Biochemist: The target is a bacterial aldoketomutase: MKYLHTMVRITNIEDSLRFYRDGLGLEEVRRSENEKGRYTLIFLRAPGDEGGEVELTYNWDPETYGGGRNFGHLAYRVKDIYALCAHLQGMGVTINRPPRDGHMAFVRSPDGISIELIQDGRLDPQEPWASMPNTGSW

The starting minibinder is: GLLTPEMLLEDAIMSLEMGISPAEYEEYFSDPEYQATMRKHVKGFDEFSKSLIERLRNGDFDEDYRRNQ

Structure prediction before any mutation:
């Protein structure tokens, strides 16, 4: 058995690629369109990962998507959580749960998908992260 | 600045609301290296830590986890 991908639906390709590719640093590994089905698929993977892909499904006809209570979150282990969160914040991404403890953070995609970020190894708490409030009220 | 027990509680609640289960957060929080790091930065950590772990196990935060958003 081999894990292939998890699919999430998106409402805007440019906004999602800005978040997943430019923000999180995922790489686009393939893309396809289906004219009869009226959708675009975009597959992204963390650099150097051998299998774990996120599939972005863009339906051409406008839709709104809710999170529901059943869907959980995506998670990535990252080399430097402080550098990544600084980059994301500089792009205008809200750090919903800042890495105040130096180890865990949460952000949301443009479509509300919860993304867990976990520091690889150990970092001590440091400013400005240690004092940063939880929530998007910033 | 130093972290406070109140801030760690807020972090736990927010993590549950963002999608981590109480059991998963207990495992995360109970990691020996994580515990050692937080003890250096949080006054009163040991008492808080015992309380948080017990509350996670007892289901005290199950509503926060099940809350949509």
């Amino acid at each position: 058995m081999k894990y292939l991908h998890t699919m999430v639906r998106i409402t805007n390709i440019e906004d999602s690629l800005r978040f997943y590719r430019d923000g999180l640093g995922l790489e686009e590994v393939r893309r396809s369109e289906n004219e009869k089905g009226r959708y675009t698929l975009i597959f992204l993977r963390a650099p150097g990962d051998e299998g774990g892909e996120v599939e972005l499904t863009y339906n051409w006809d406008p839709e709104t998507y809710g999170g529901g209570r059943n869907f959980g979150h995506l998670a990535y282990r990252v080399k430097d959580i402080y550098a990544l969160c600084a980059h994301l914040q500089g792009m205008g991404v809200t750090i919903n749960r800042p890495p105040r403890d130096g180890h865990m953070a949460f952000v949301r995609s443009p479509d509300g998908i919860s993304i867990e970020l976990i520091q690889d190894g150990r970092l001590d708490p440091q400013e400005p992260w240690a004092s940063m409030p939880n929530t998007g009220s910033w | 600045g130093l972290l406070t027990p109140e801030m760690l509680l807020e972090d736990a609640i927010m993590s549950l609301e963002m999608g981590i289960s109480p059991a998963e957060y207990e495992e995360y929080f109970s990691d020996p290296e994580y515990q050692a790091t937080m003890r250096k930065h949080v006054k009163g950590f040991d008492e808080f830590s015992k309380s948080l772990i017990e509350r996670l196990r007892n289901g005290d935060f199950d509503e926060d986890y099940r809350r949509n958003q």

Structural biologist: Every structure and binding effect we discuss is predicted by computation, not measured in a laboratory.

Biochemist: The first step is I13H, in the binder's helix 1, where the isoleucine has no consistent contact with the target. What happens?

Structural biologist: The mutant is predicted to bind more tightly and becomes the current lead. The histidine rests against target W138, which binder M14 now reaches too. A flat ring probably suits the tryptophan better than a branched chain does.

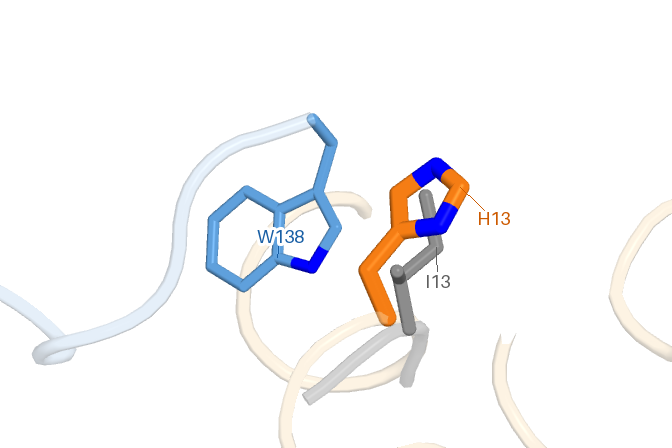
I13H beside target W138, with the old side chain gray, the new one orange and target residues blue. Here and below, any dashes link polar atoms that lie close in one sampled model; the discussion ignores those that don't recur across predictions.

Biochemist: What about E10D? That helix 1 glutamate forms a salt bridge with target R100.

Structural biologist: Predicted binding is weaker, so E10 stays. Aspartate keeps the bridge and adds a hydrogen bond to target N134, but binder M14 loses target N96 and W138, and binder E17 loses its hydrogen bond to W138. The shorter acid may shift the helix slightly.

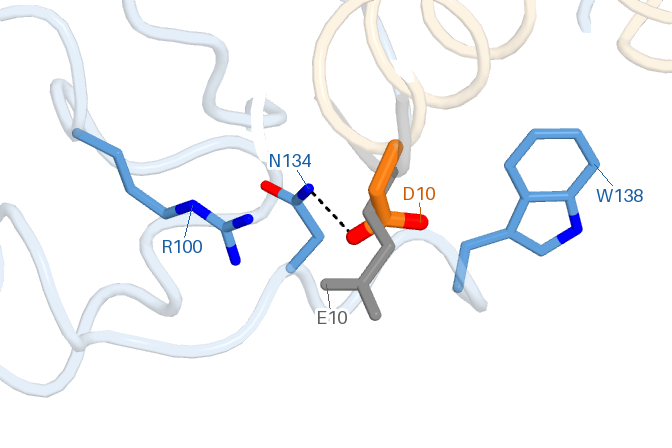
E10D with target R100, N134 and W138.

Biochemist: Next is D64E in helix 5, where the aspartate only grazes target W138.

Structural biologist: This design is predicted to bind more tightly, and it takes over as the current lead. Glutamate also just grazes W138, and a few contacts elsewhere disappear, so the interface doesn't explain the gain. Glutamate's greater preference for helices might contribute.

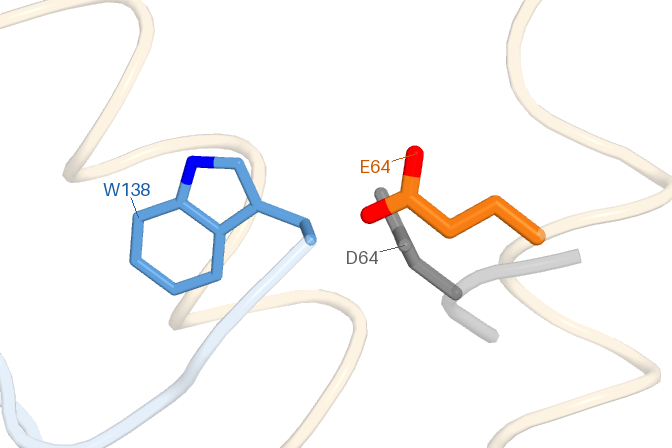
D64E near target W138.

Biochemist: In this lead, E10 both pairs with target R100 and lies against W138. How does E10Y fare?

Structural biologist: It is predicted to bind far more weakly. Tyrosine still meets W138 but gives up the salt bridge, which is the likely cost.

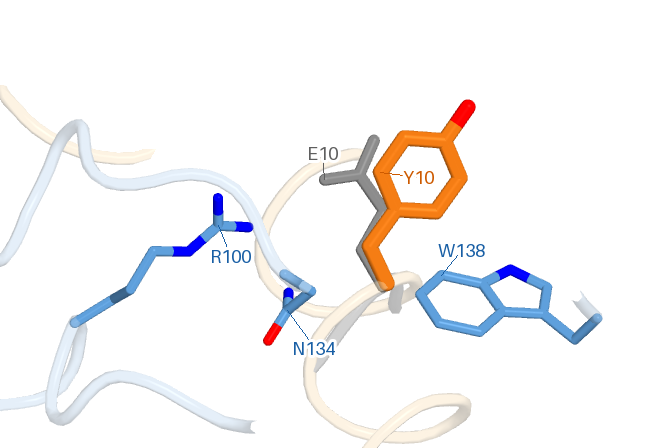
E10Y with target R100, N134 and W138.

Biochemist: And E10F, replacing the same glutamate between target R100 and W138?

Structural biologist: Much weaker binding is predicted here too. Phenylalanine touches W138 and makes a backbone hydrogen bond with target N134, but cannot pair with R100. Taken together, the variants suggest this position needs both a negative charge and glutamate's reach, so E10 remains.

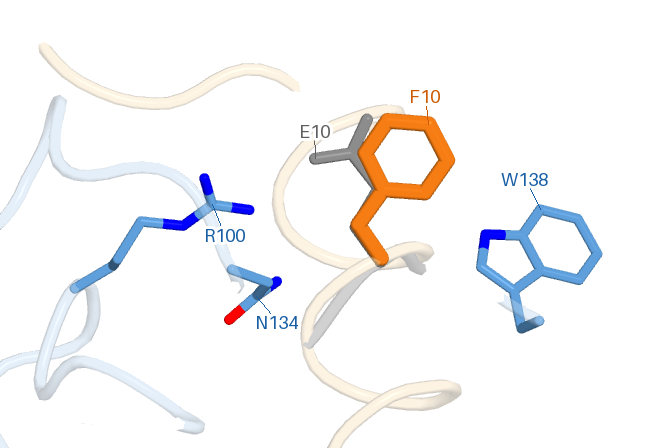
E10F with target R100, N134 and W138.

Biochemist: R67N changes a helix 5 arginine that makes no lasting contact with the target.

Structural biologist: Predicted binding is essentially unchanged, and the lead keeps its arginine. Asparagine doesn't engage the target either, which probably explains the indifference.

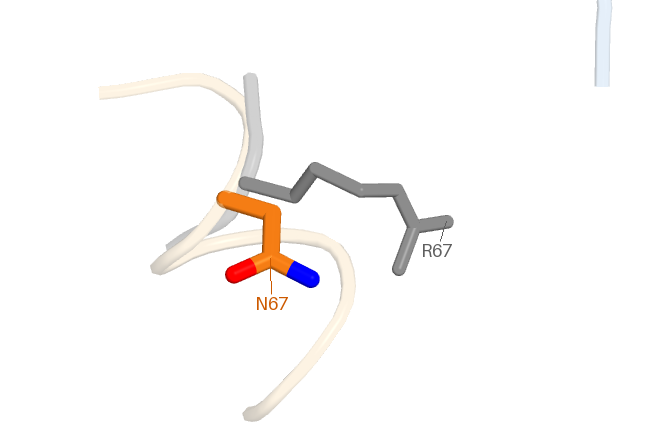
R67N, with no target residue close enough to be drawn.

Biochemist: S15 in helix 1 hydrogen-bonds to target R97. What does S15T do?

Structural biologist: The threonine version is predicted to bind more weakly and is set aside. It keeps the hydrogen bond and adds a contact with target M104, so no lost bond accounts for this. Its branched side chain may crowd the site or sit less comfortably in a helix.

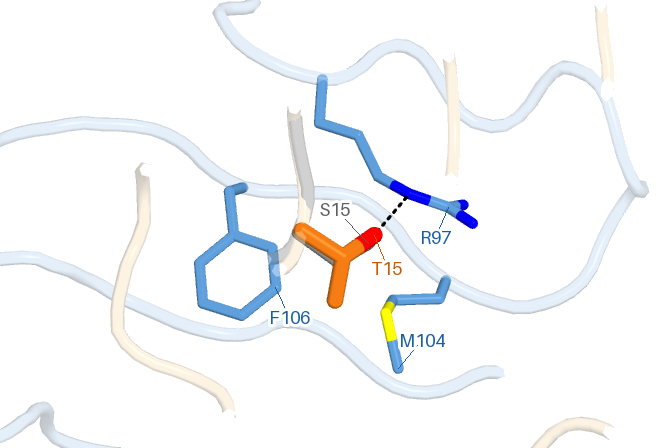
S15T with target R97, M104 and F106.

Biochemist: H13I restores the original isoleucine in place of the histidine lying against target W138.

Structural biologist: That is predicted to bind far more weakly than the current lead. Isoleucine fails to hold W138, and binder E10 loses that contact too, although binder E17 picks it up. This supports keeping the histidine ring there.

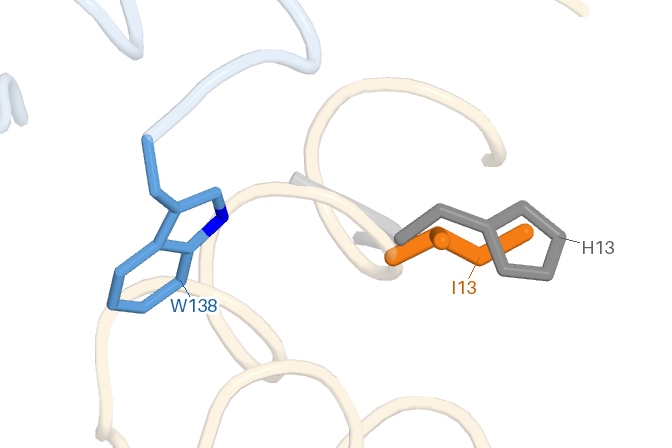
H13I beside target W138.

Biochemist: M14 in helix 1 nestles among target N96, R97, N134, T135, G136 and W138. What comes of M14L?

Structural biologist: The prediction is much weaker binding, so methionine stays. Leucine retains only R97 and N134. Both residues are hydrophobic, but methionine's longer, flexible chain seems to fill this pocket in a way that leucine's fork cannot.

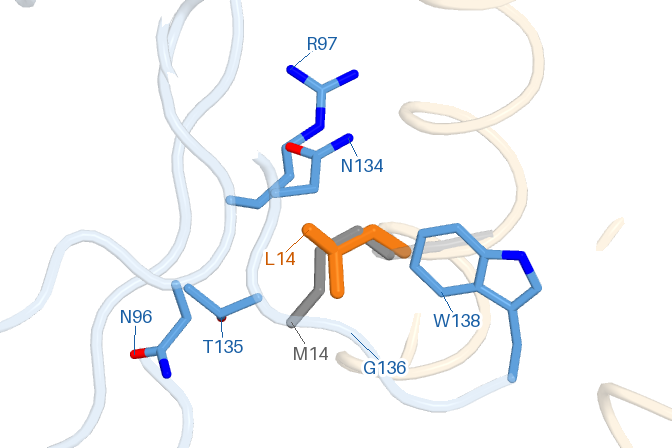
M14L with target N96, R97, N134, T135, G136 and W138.

Biochemist: Then M18Y, in the same helix. This methionine sits against target N96, F106 and R108, with a backbone hydrogen bond to S114.

Structural biologist: The mutant is predicted to bind far more weakly and is dropped. Tyrosine touches the same side chains and gains hydrogen bonds with target N96 and H73, but the S114 bond goes. Binder D11 and M14 also lose some packing, which suggests the bulky ring disturbs how the helix sits.

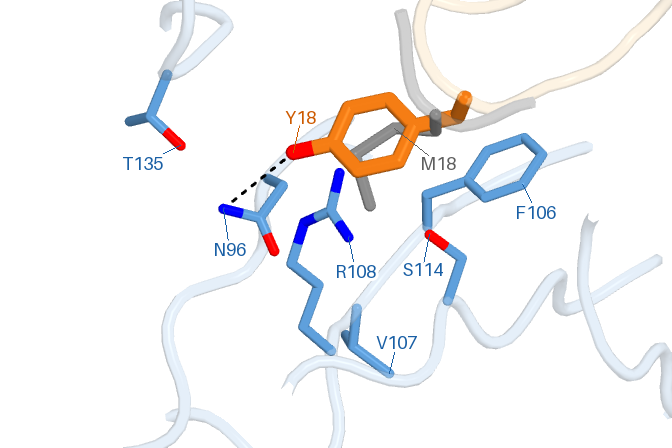
M18Y with target N96, F106, V107, R108, S114 and T135.

Biochemist: What about H13E, putting an acid where the histidine meets target W138?

Structural biologist: Predicted binding is much weaker, and H13 is retained. Like isoleucine, glutamate makes no reliable target contact, and binder E10 again loses W138. Since a hydrophobic and a charged replacement both fall short, the ring's shape is probably what counts.

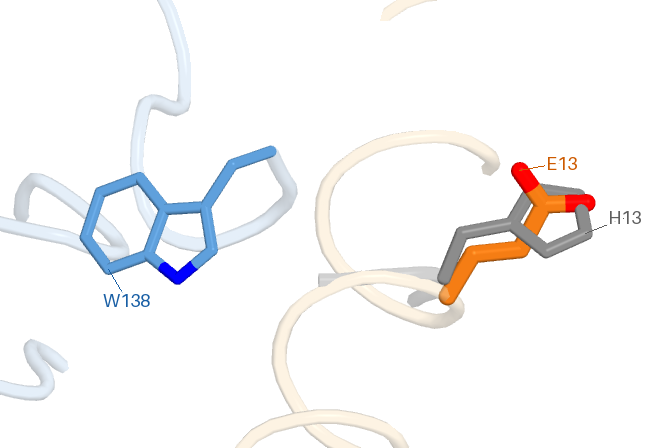
H13E beside target W138.

Biochemist: D11 in helix 1 lies against target R97 and R100, forms a salt bridge with R100 and hydrogen-bonds to N134. It is also near the like charge of target D101. How does D11H do?

Structural biologist: It is predicted to bind far more weakly, so it isn't kept. Its placement on the target is too uncertain for me to describe new contacts. Losing a compact acid beside these arginines is a plausible cause.

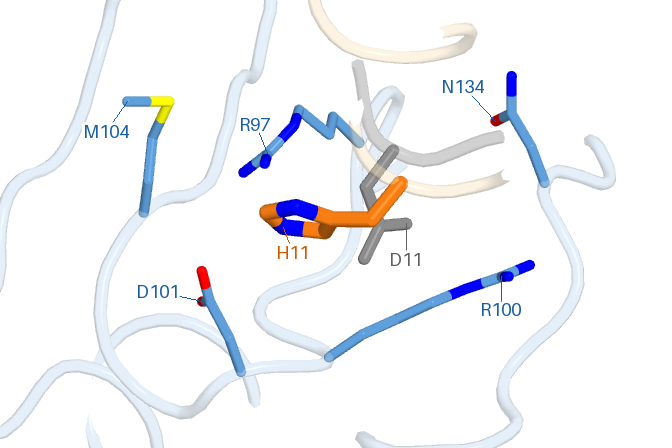
D11H with target R97, R100, D101, M104 and N134.

Biochemist: I20M is in the loop after helix 1, where the isoleucine leans on target F106.

Structural biologist: Weaker binding is predicted, leaving I20 in place. Methionine keeps F106 and reaches target M104, while binder D11 loses its packing against target R100. The contacts give no clear reason, though the stiffer isoleucine may hold the loop better.

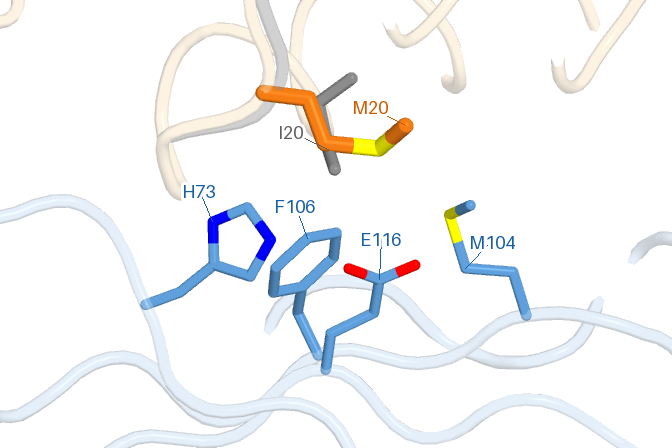
I20M with target H73, M104, F106 and E116.

Biochemist: E17 in helix 1 only brushes target R108, G136, S137 and W138. What does E17N change?

Structural biologist: The design is predicted to bind more weakly, so glutamate stays. Asparagine hydrogen-bonds to the target's S137 backbone and touches W138, but binder M14 loses target G136 and binder D11 packs less against R100. The new contacts may come at the expense of more valuable ones.

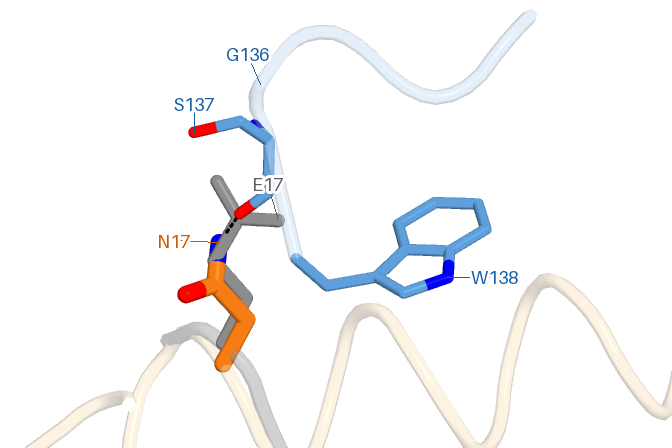
E17N with target G136, S137 and W138.

Biochemist: E24R reverses a charge in helix 2, where the glutamate has no persistent partner on the target.

Structural biologist: It is predicted to bind about as tightly as the current lead, which stands. Arginine does form a salt bridge with target E116. Perhaps that pair gains little over what each charge already gets from water.

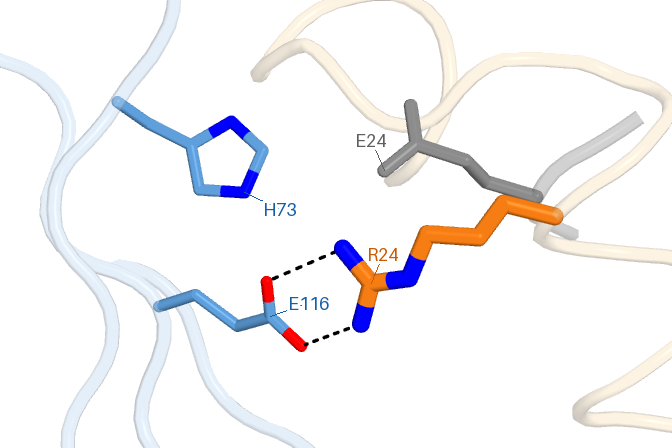
E24R with target H73 and E116.

Biochemist: In helix 3, H41 rests on target D124 and P125 and hydrogen-bonds to D124. And H41K?

Structural biologist: Lysine is predicted to bind more weakly and isn't carried forward. It touches both residues but loses the hydrogen bond, and no salt bridge replaces it. The rigid histidine probably presents its donor more precisely.

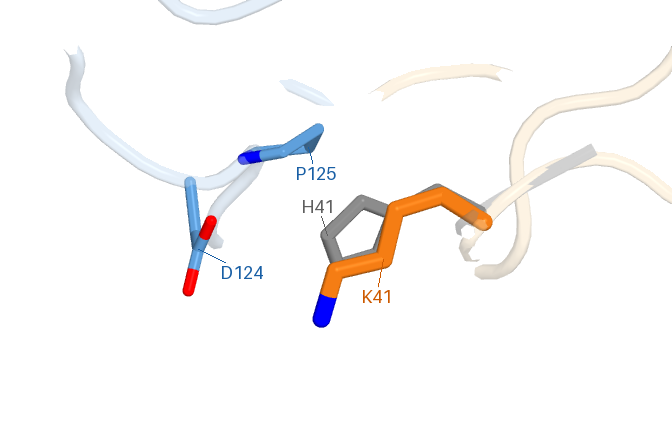
H41K with target D124 and P125.

Biochemist: M7N replaces a helix 1 methionine that lies along target R100.

Structural biologist: There is no appreciable change in predicted binding, so the lead keeps M7. Asparagine still touches R100, and a backbone hydrogen bond appears. That bond also turns up with methionine in other variants, so this side chain seems to matter little.

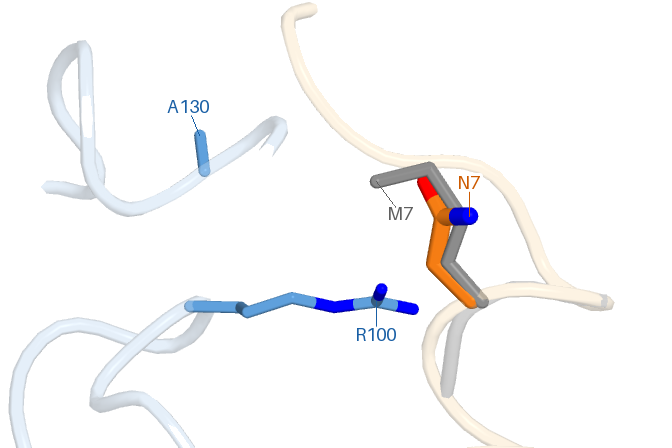
M7N with target R100 and A130.

Biochemist: How about D11Q? Again, the aspartate sits against target R97, pairs with R100 and hydrogen-bonds to N134, close to D101.

Structural biologist: Far weaker binding is predicted, and D11 stays. Glutamine keeps the packing and hydrogen-bonds to target R100, N134 and the P98 backbone, but the salt bridge is gone. Along with the histidine result, this suggests the charge is worth more than extra neutral bonds or relief from D101's repulsion.

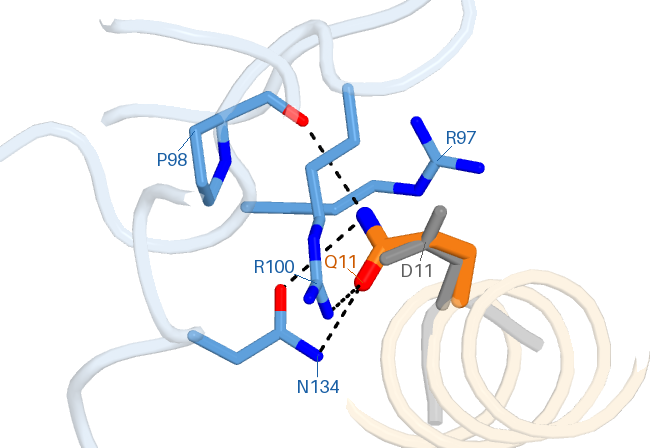
D11Q with target R97, P98, R100 and N134.

Biochemist: Y34 in helix 3 touches target D101 and hydrogen-bonds to it. What happens with Y34H?

Structural biologist: This one is predicted to bind more tightly and becomes the current lead. Histidine stays against D101 but hydrogen-bonds to target R122 instead. The smaller ring may fit better between them, next to where binder D31 and E33 pair with R122.

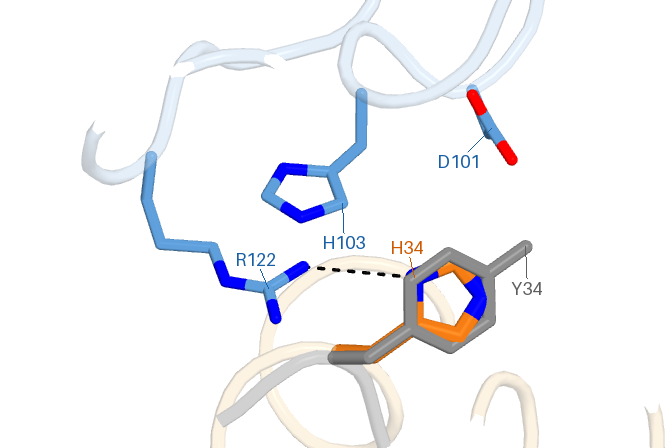
Y34H with target D101, H103 and R122.

Biochemist: Which design comes out best overall?

Structural biologist: The one carrying I13H, D64E and Y34H. It is predicted to bind far more tightly than the starting design, and its interface is modelled with confidence: GLLTPEMLLEDAHMSLEMGISPAEYEEYFSDPEHQATMRKHVKGFDEFSKSLIERLRNGDFDEEYRRNQ

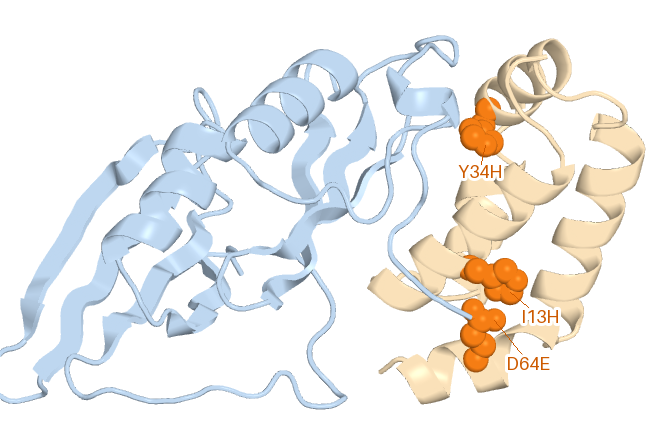
The final complex, with the target pale blue, the binder pale orange and the side chains that differ from the start as orange spheres.

Biochemist: So what does this target want from a binder?

Structural biologist: The predictions favor a closely fitted helix 1. It needs glutamate at position 10 and aspartate at 11 to pair with target R100, and histidine at 13 against target W138. Flexible methionines suit position 14, between target N96 and W138, and position 18, against target F106 and R108. A small serine at 15 serves target R97, with glutamate preferred at 17 and isoleucine at 20.

In helix 3, histidines are favored at 34, beside target D101 and R122, and at 41, beside target D124 and P125. Glutamate is preferred at 64 for unclear reasons, while positions 7, 24 and 67 tolerate the substitutions tried.

The predictions argue against removing the charges facing R100, shortening E10, giving up the ring at 13, branching at 14 or 15, or putting a bulky ring at 18. They also warn against judging a mutation by its new contacts alone, since an added bond often comes with a loss elsewhere.